Interviewer: The target is large ribosomal subunit protein uL29 from Orientia tsutsugamushi: MNEFKKYSDLCNIELQGLRDLLLRYKKKLFNDRFQNSVDVVNSVKNFGCLKKKIAQISTEILQRTIKKNEEEK

The starting design is a 76-residue minibinder: SEEIERILEEVFREAGLSEELQRLITEVVRAAQNGEDPEDPAEQAAEFFSNESDEEVEAYIDAIFRLVDRLEAASS

Where does it sit?

Designer: Its second, third and fourth helices lie against the target's helices, covering nonpolar target residues such as I54, L62 and I66, with positively charged R19, R33, K51 and K52 nearby. All the structures and binding effects here are computed, and none is measured.

Interviewer: Round one makes the binder replacements E47D+E52R. What happens?

Designer: E47 forms a salt bridge with target K52, and E52 a backbone hydrogen bond with target K51. The pair is computed to be neutral, so the starting design remains the current lead. R52 keeps the bond while D47 loses the bridge, which may therefore matter little.

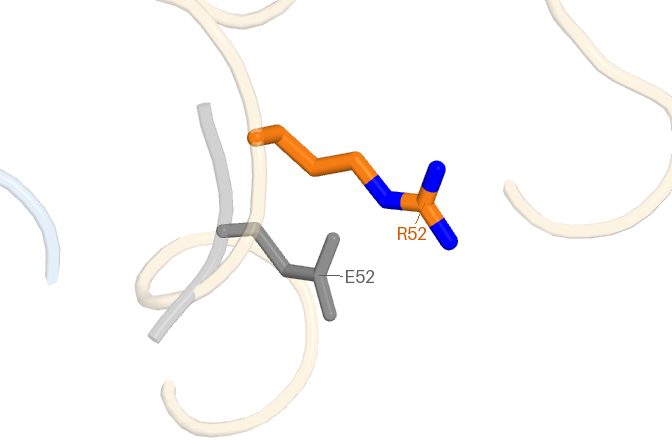
E52R is shown with the old side chain gray and the new one orange; target residues, blue in close-ups, are too distant to appear. Only one of the repeated predictions is pictured each time, with dashes for its possible hydrogen bonds; the text counts only contacts that most of the models share.

Interviewer: What about E36K?

Designer: This loop residue has no lasting contact with the target. Predicted stability is unchanged, and the replacement is dropped. K36 makes no contact either, probably leaving the reversed charge too remote to matter.

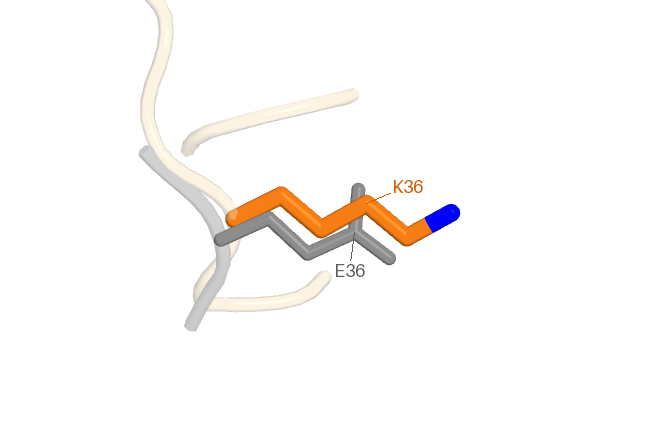
E36K appears with no target residue near enough to draw.

Interviewer: And E47L?

Designer: This again replaces the partner of target K52. It is computed to be neutral and is not kept. Leucine finds no steady partner, further suggesting that the salt bridge is dispensable.

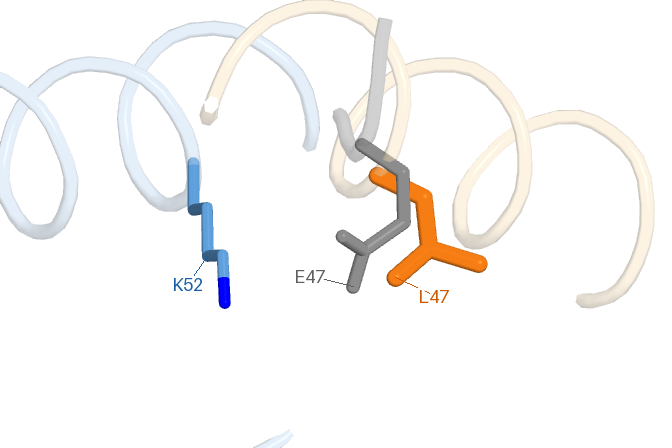
E47L is drawn with target K52.

Interviewer: What does D54A+E58A do?

Designer: In the fourth helix, D54 forms salt bridges with target R33 and K51, while E58 has no regular partner. The pair is predicted to stabilize the complex and becomes the current lead. A54 rests against target L29, F30 and F47, and A58 against F30. Small, uncharged side chains plausibly suit this nonpolar patch, though neither replacement can take the credit alone.

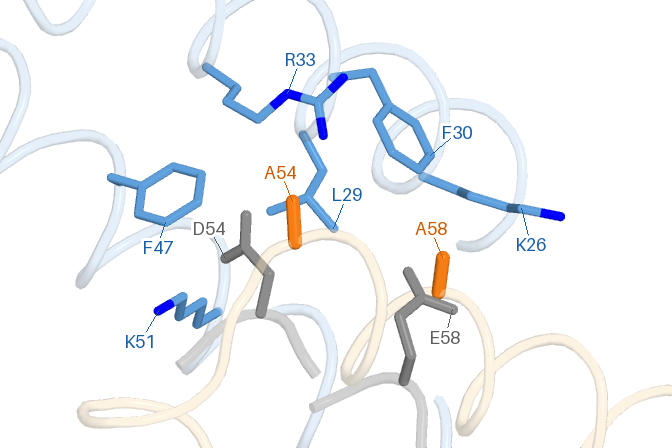
D54A+E58A is shown with target K26, L29, F30, R33, F47 and K51.

Interviewer: How does A32I fare?

Designer: A32, in the second helix, touches target Q63 and I66. Isoleucine is computed to be favorable and joins the current lead. It keeps both contacts and reaches target L62, so a moderately larger hydrophobic side chain probably fills space that alanine leaves open.

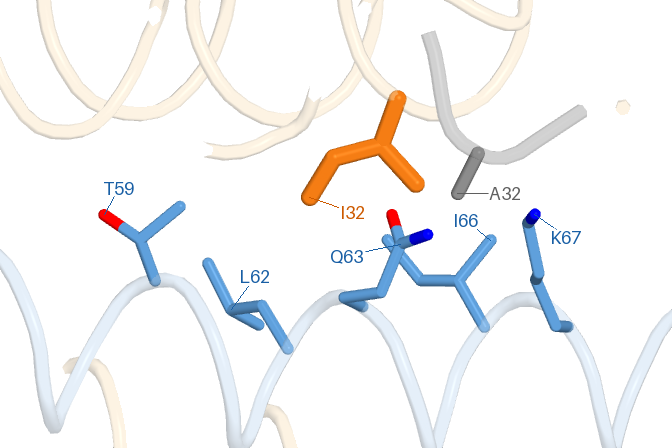
A32I appears among target T59, L62, Q63, I66 and K67.

Interviewer: What about A45M+S75M?

Designer: A45, in the third helix, grazes target A55, and S75, ending the fourth, hydrogen-bonds to target N69. The pair is predicted to destabilize the complex and is discarded. M75 lies against target K68, N69 and E72, but M45 finds no steady contact, and binder P38 and E39 lose target Y7. The third helix may be displaced.

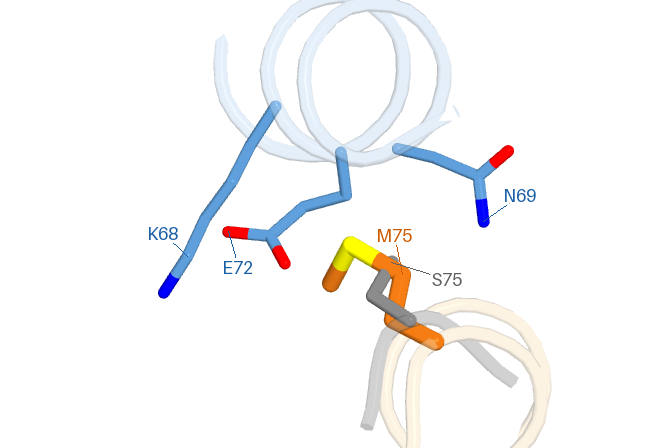
S75M is drawn with target K68, N69 and E72.

Interviewer: And S75M alone?

Designer: It removes the same serine hydrogen bond to target N69. The computed effect is neutral, so the current lead stands. Methionine makes the same new contacts, perhaps offsetting the lost bond. That points to A45M as the previous round's liability.

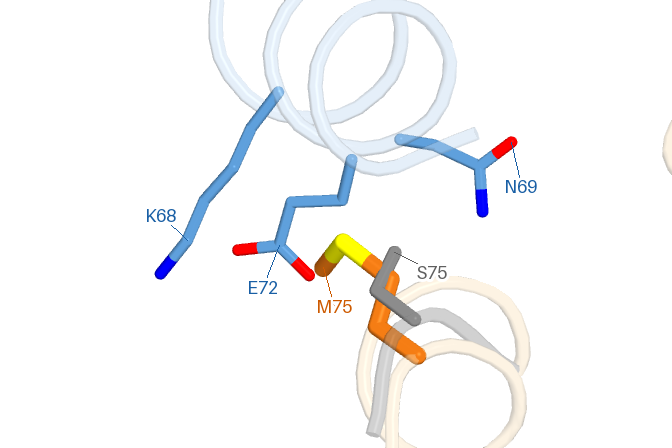
S75M appears beside target K68, N69 and E72.

Interviewer: What comes of P41V+F49L+A54D+S75M?

Designer: P41 touches target T59, F49 meets target K51 and A55, A54 touches target F30 and F47, and S75 bonds to target N69. Predicted stability is about the same, and none is kept. V41 holds T59, L49 keeps only A55, and M75 behaves as before. D54 touches target L29 and regains its bridge to K51, which may compensate for lost packing. Alanine at binder position 54 thus seems optional in this combination.

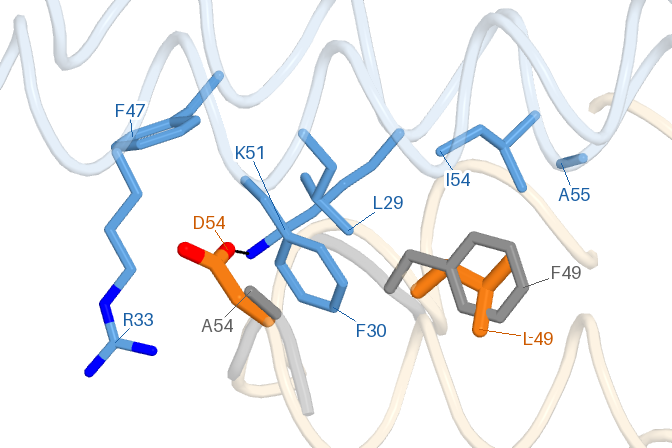
A54D+F49L is shown with target L29, F30, R33, F47, K51, I54 and A55.

Interviewer: How about A45M+I64T?

Designer: A45 brushes target A55, while I64, in the fourth helix, sits against target S58 and L62. The combination is computed to be unfavorable and is dropped. M45 does settle against A55 here, but T64 keeps only L62. A smaller, polar residue may cover that surface poorly, although the methionine is also suspect.

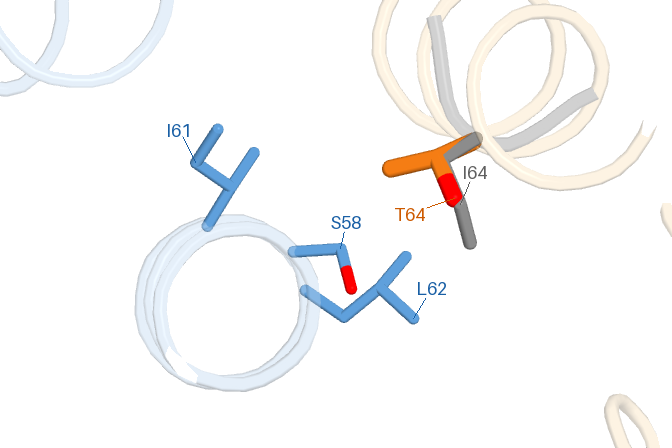
I64T is drawn with target S58, I61 and L62.

Interviewer: And E47D+S75M?

Designer: In the current lead, E47 has no steady partner, and S75 bonds to target N69. The pair is predicted neither to stabilize nor to destabilize the complex, and is left out. D47 stays unengaged, and M75 again seems to trade a hydrogen bond evenly for packing.

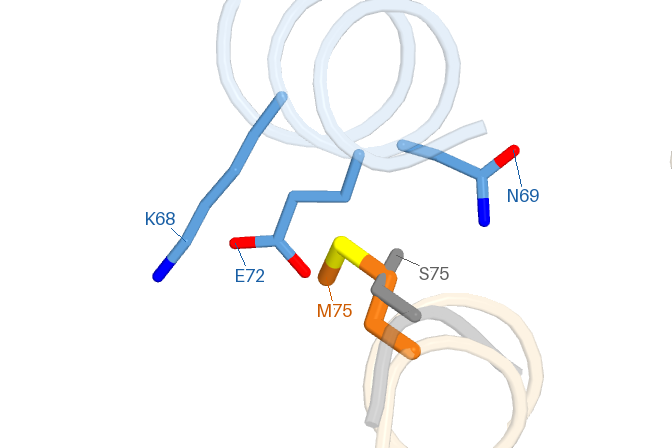
S75M is pictured with target K68, N69 and E72.

Interviewer: What does A45M+E55R give?

Designer: A45 lightly touches target A55, and E55, in the fourth helix, contacts target F30 and forms a salt bridge with R33. This round is predicted to destabilize the complex, so neither is kept. R55 loses the bridge and only skims F30, M45 has no steady contact, and binder P38 and E39 again lose target Y7. Methionine at binder position 45 is common to three unfavorable rounds, suggesting it fits poorly there.

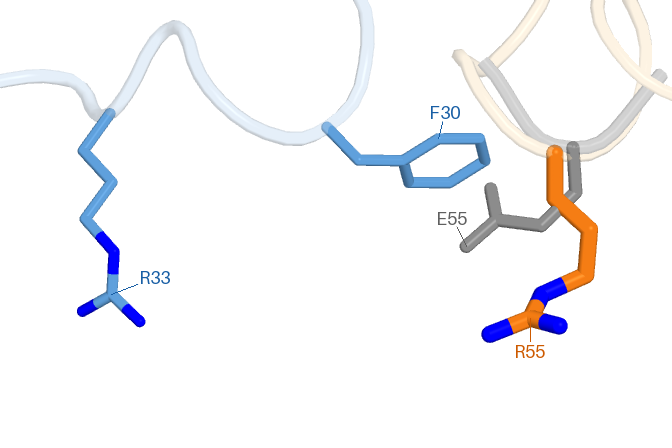
E55R appears with target F30 and R33.

Interviewer: What about P41I?

Designer: P41, in the third helix, rests on target T59. Isoleucine is computed to be neutral and is not adopted. It touches the same threonine, so its extra bulk apparently adds little.

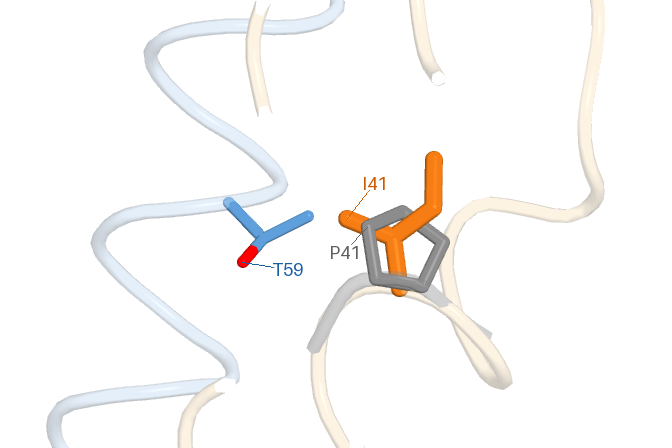
P41I is shown beside target T59.

Interviewer: And F65D+S75N?

Designer: F65, in the fourth helix, lies against target R19, L22 and L23, and S75 bonds to target N69. Predicted stability holds level, and the current lead stays. D65 forms a salt bridge and a backbone hydrogen bond with R19, which loses its bridge to binder E72. N75 bonds to target N69 and the backbone of T65, and touches K68. The new polar contacts may balance the lost aromatic packing.

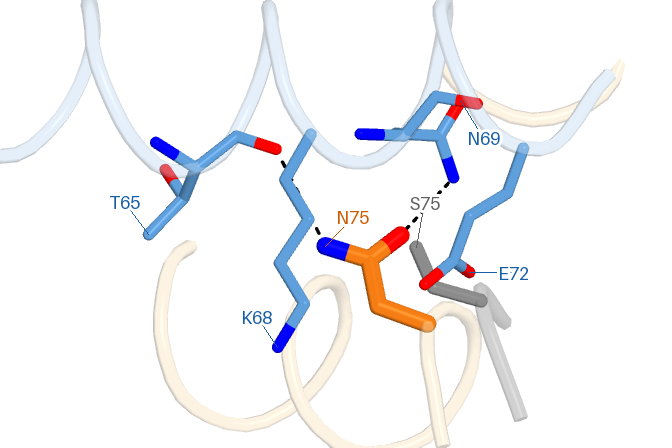
S75N is drawn with target T65, K68, N69 and E72.

Interviewer: What happens with Q22K+V28I+E52R+E55R?

Designer: In the second helix, Q22 has no steady contact and V28 grazes target T59 and L62. E52 has its backbone bond with target K51, and E55 meets target F30 and R33. The set is computed to be favorable and becomes the current lead. The contacts don't explain why: K22 stays free, I28 and R55 only brush the target, and R52 keeps the same bond.

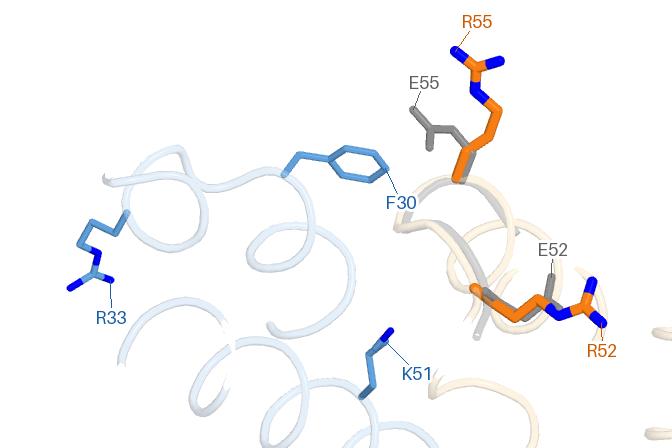
E52R+E55R is shown with target F30, R33 and K51.

Interviewer: How does S50H+I64L do?

Designer: S50, in the third helix, just reaches target K51, and I64 touches target S58 and L62. The computed result is neutral, so neither is carried forward. H50 gains a backbone hydrogen bond with K51. L64 keeps both contacts, unlike threonine, suggesting that a nonpolar side chain of this size suits the position.

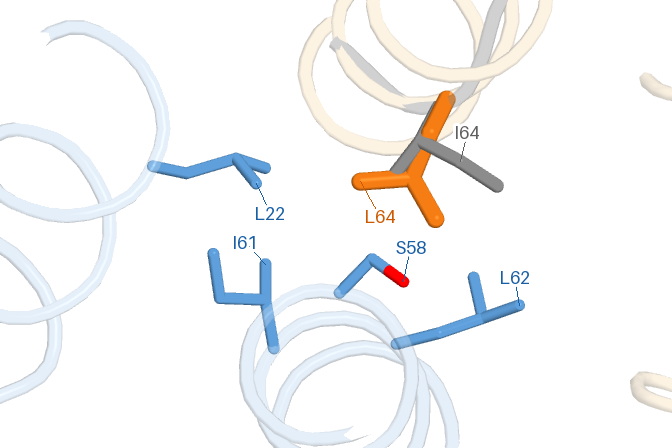
I64L appears with target L22, S58, I61 and L62.

Interviewer: And I32W+P38H+A45I+S76Y?

Designer: I32 touches target L62, Q63 and I66 and has a backbone bond with K67. P38 meets target Y7 and Q63, A45 rests on target A55, and the terminal S76 grazes target E72. The set is predicted to destabilize the complex greatly and is rejected. W32 adds target T59 but loses the K67 bond, H38 loses proline's contacts, I45 keeps A55, and Y76 finds no partner. Crowding and the loss at binder position 38 are plausible causes, but they cannot be separated.

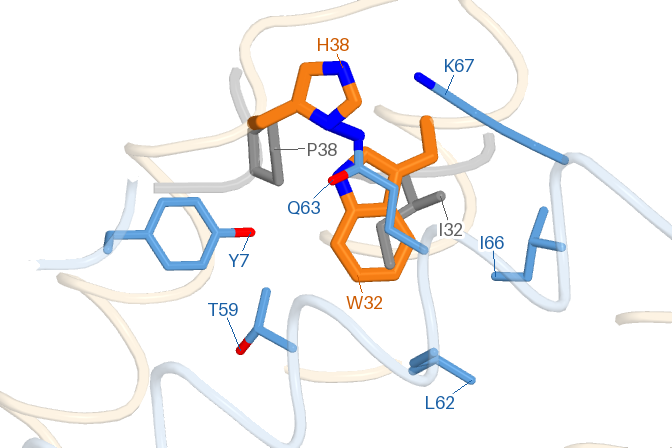
I32W+P38H is drawn with target Y7, T59, L62, Q63, I66 and K67.

Interviewer: Which design is best overall?

Designer: The one carrying Q22K+V28I+A32I+E52R+D54A+E55R+E58A. It is computed to be far more favorable than the start, with a confidently predicted interface: SEEIERILEEVFREAGLSEELKRLITEIVRAIQNGEDPEDPAEQAAEFFSNRSAREVAAYIDAIFRLVDRLEAASS

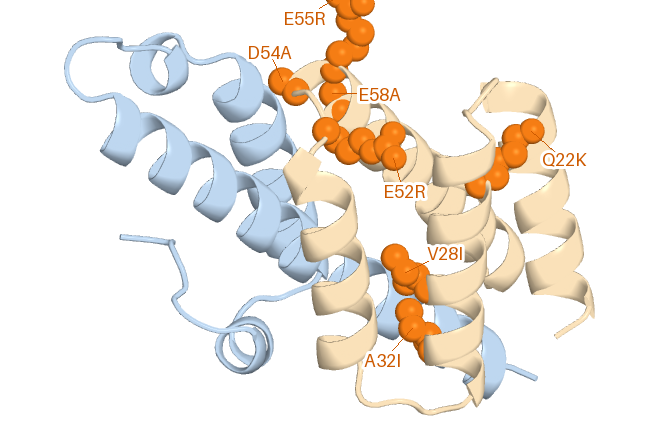
The whole complex shows the target pale blue and the binder pale orange, with side chains that differ from the start as orange spheres.

Interviewer: So what does this target want from a binder?

Designer: The predictions favor nonpolar side chains sized to fit its helices. The clearest case is isoleucine at binder position 32, against target L62, Q63 and I66. They also favor alanines at binder 54 and 58 as a pair, beside target F30, and accept isoleucine or leucine at 64.

In the modelled interface, binder P38 and A42 cover target Y7, while binder V57, I61, F65, V68 and L71 form a hydrophobic stripe. Alongside it, acidic binder D62 pairs with target K26, and binder D69 and E72 with target R19, though these acids are never varied. Binder positions 36, 41, 47 and 75 tolerate change without predicted gain.

The predictions argue against methionine at binder 45, where alanine sits close to target A55. Threonine at binder 64, tryptophan at 32 and histidine at 38 also deserve caution, although each appears only in combination with other replacements.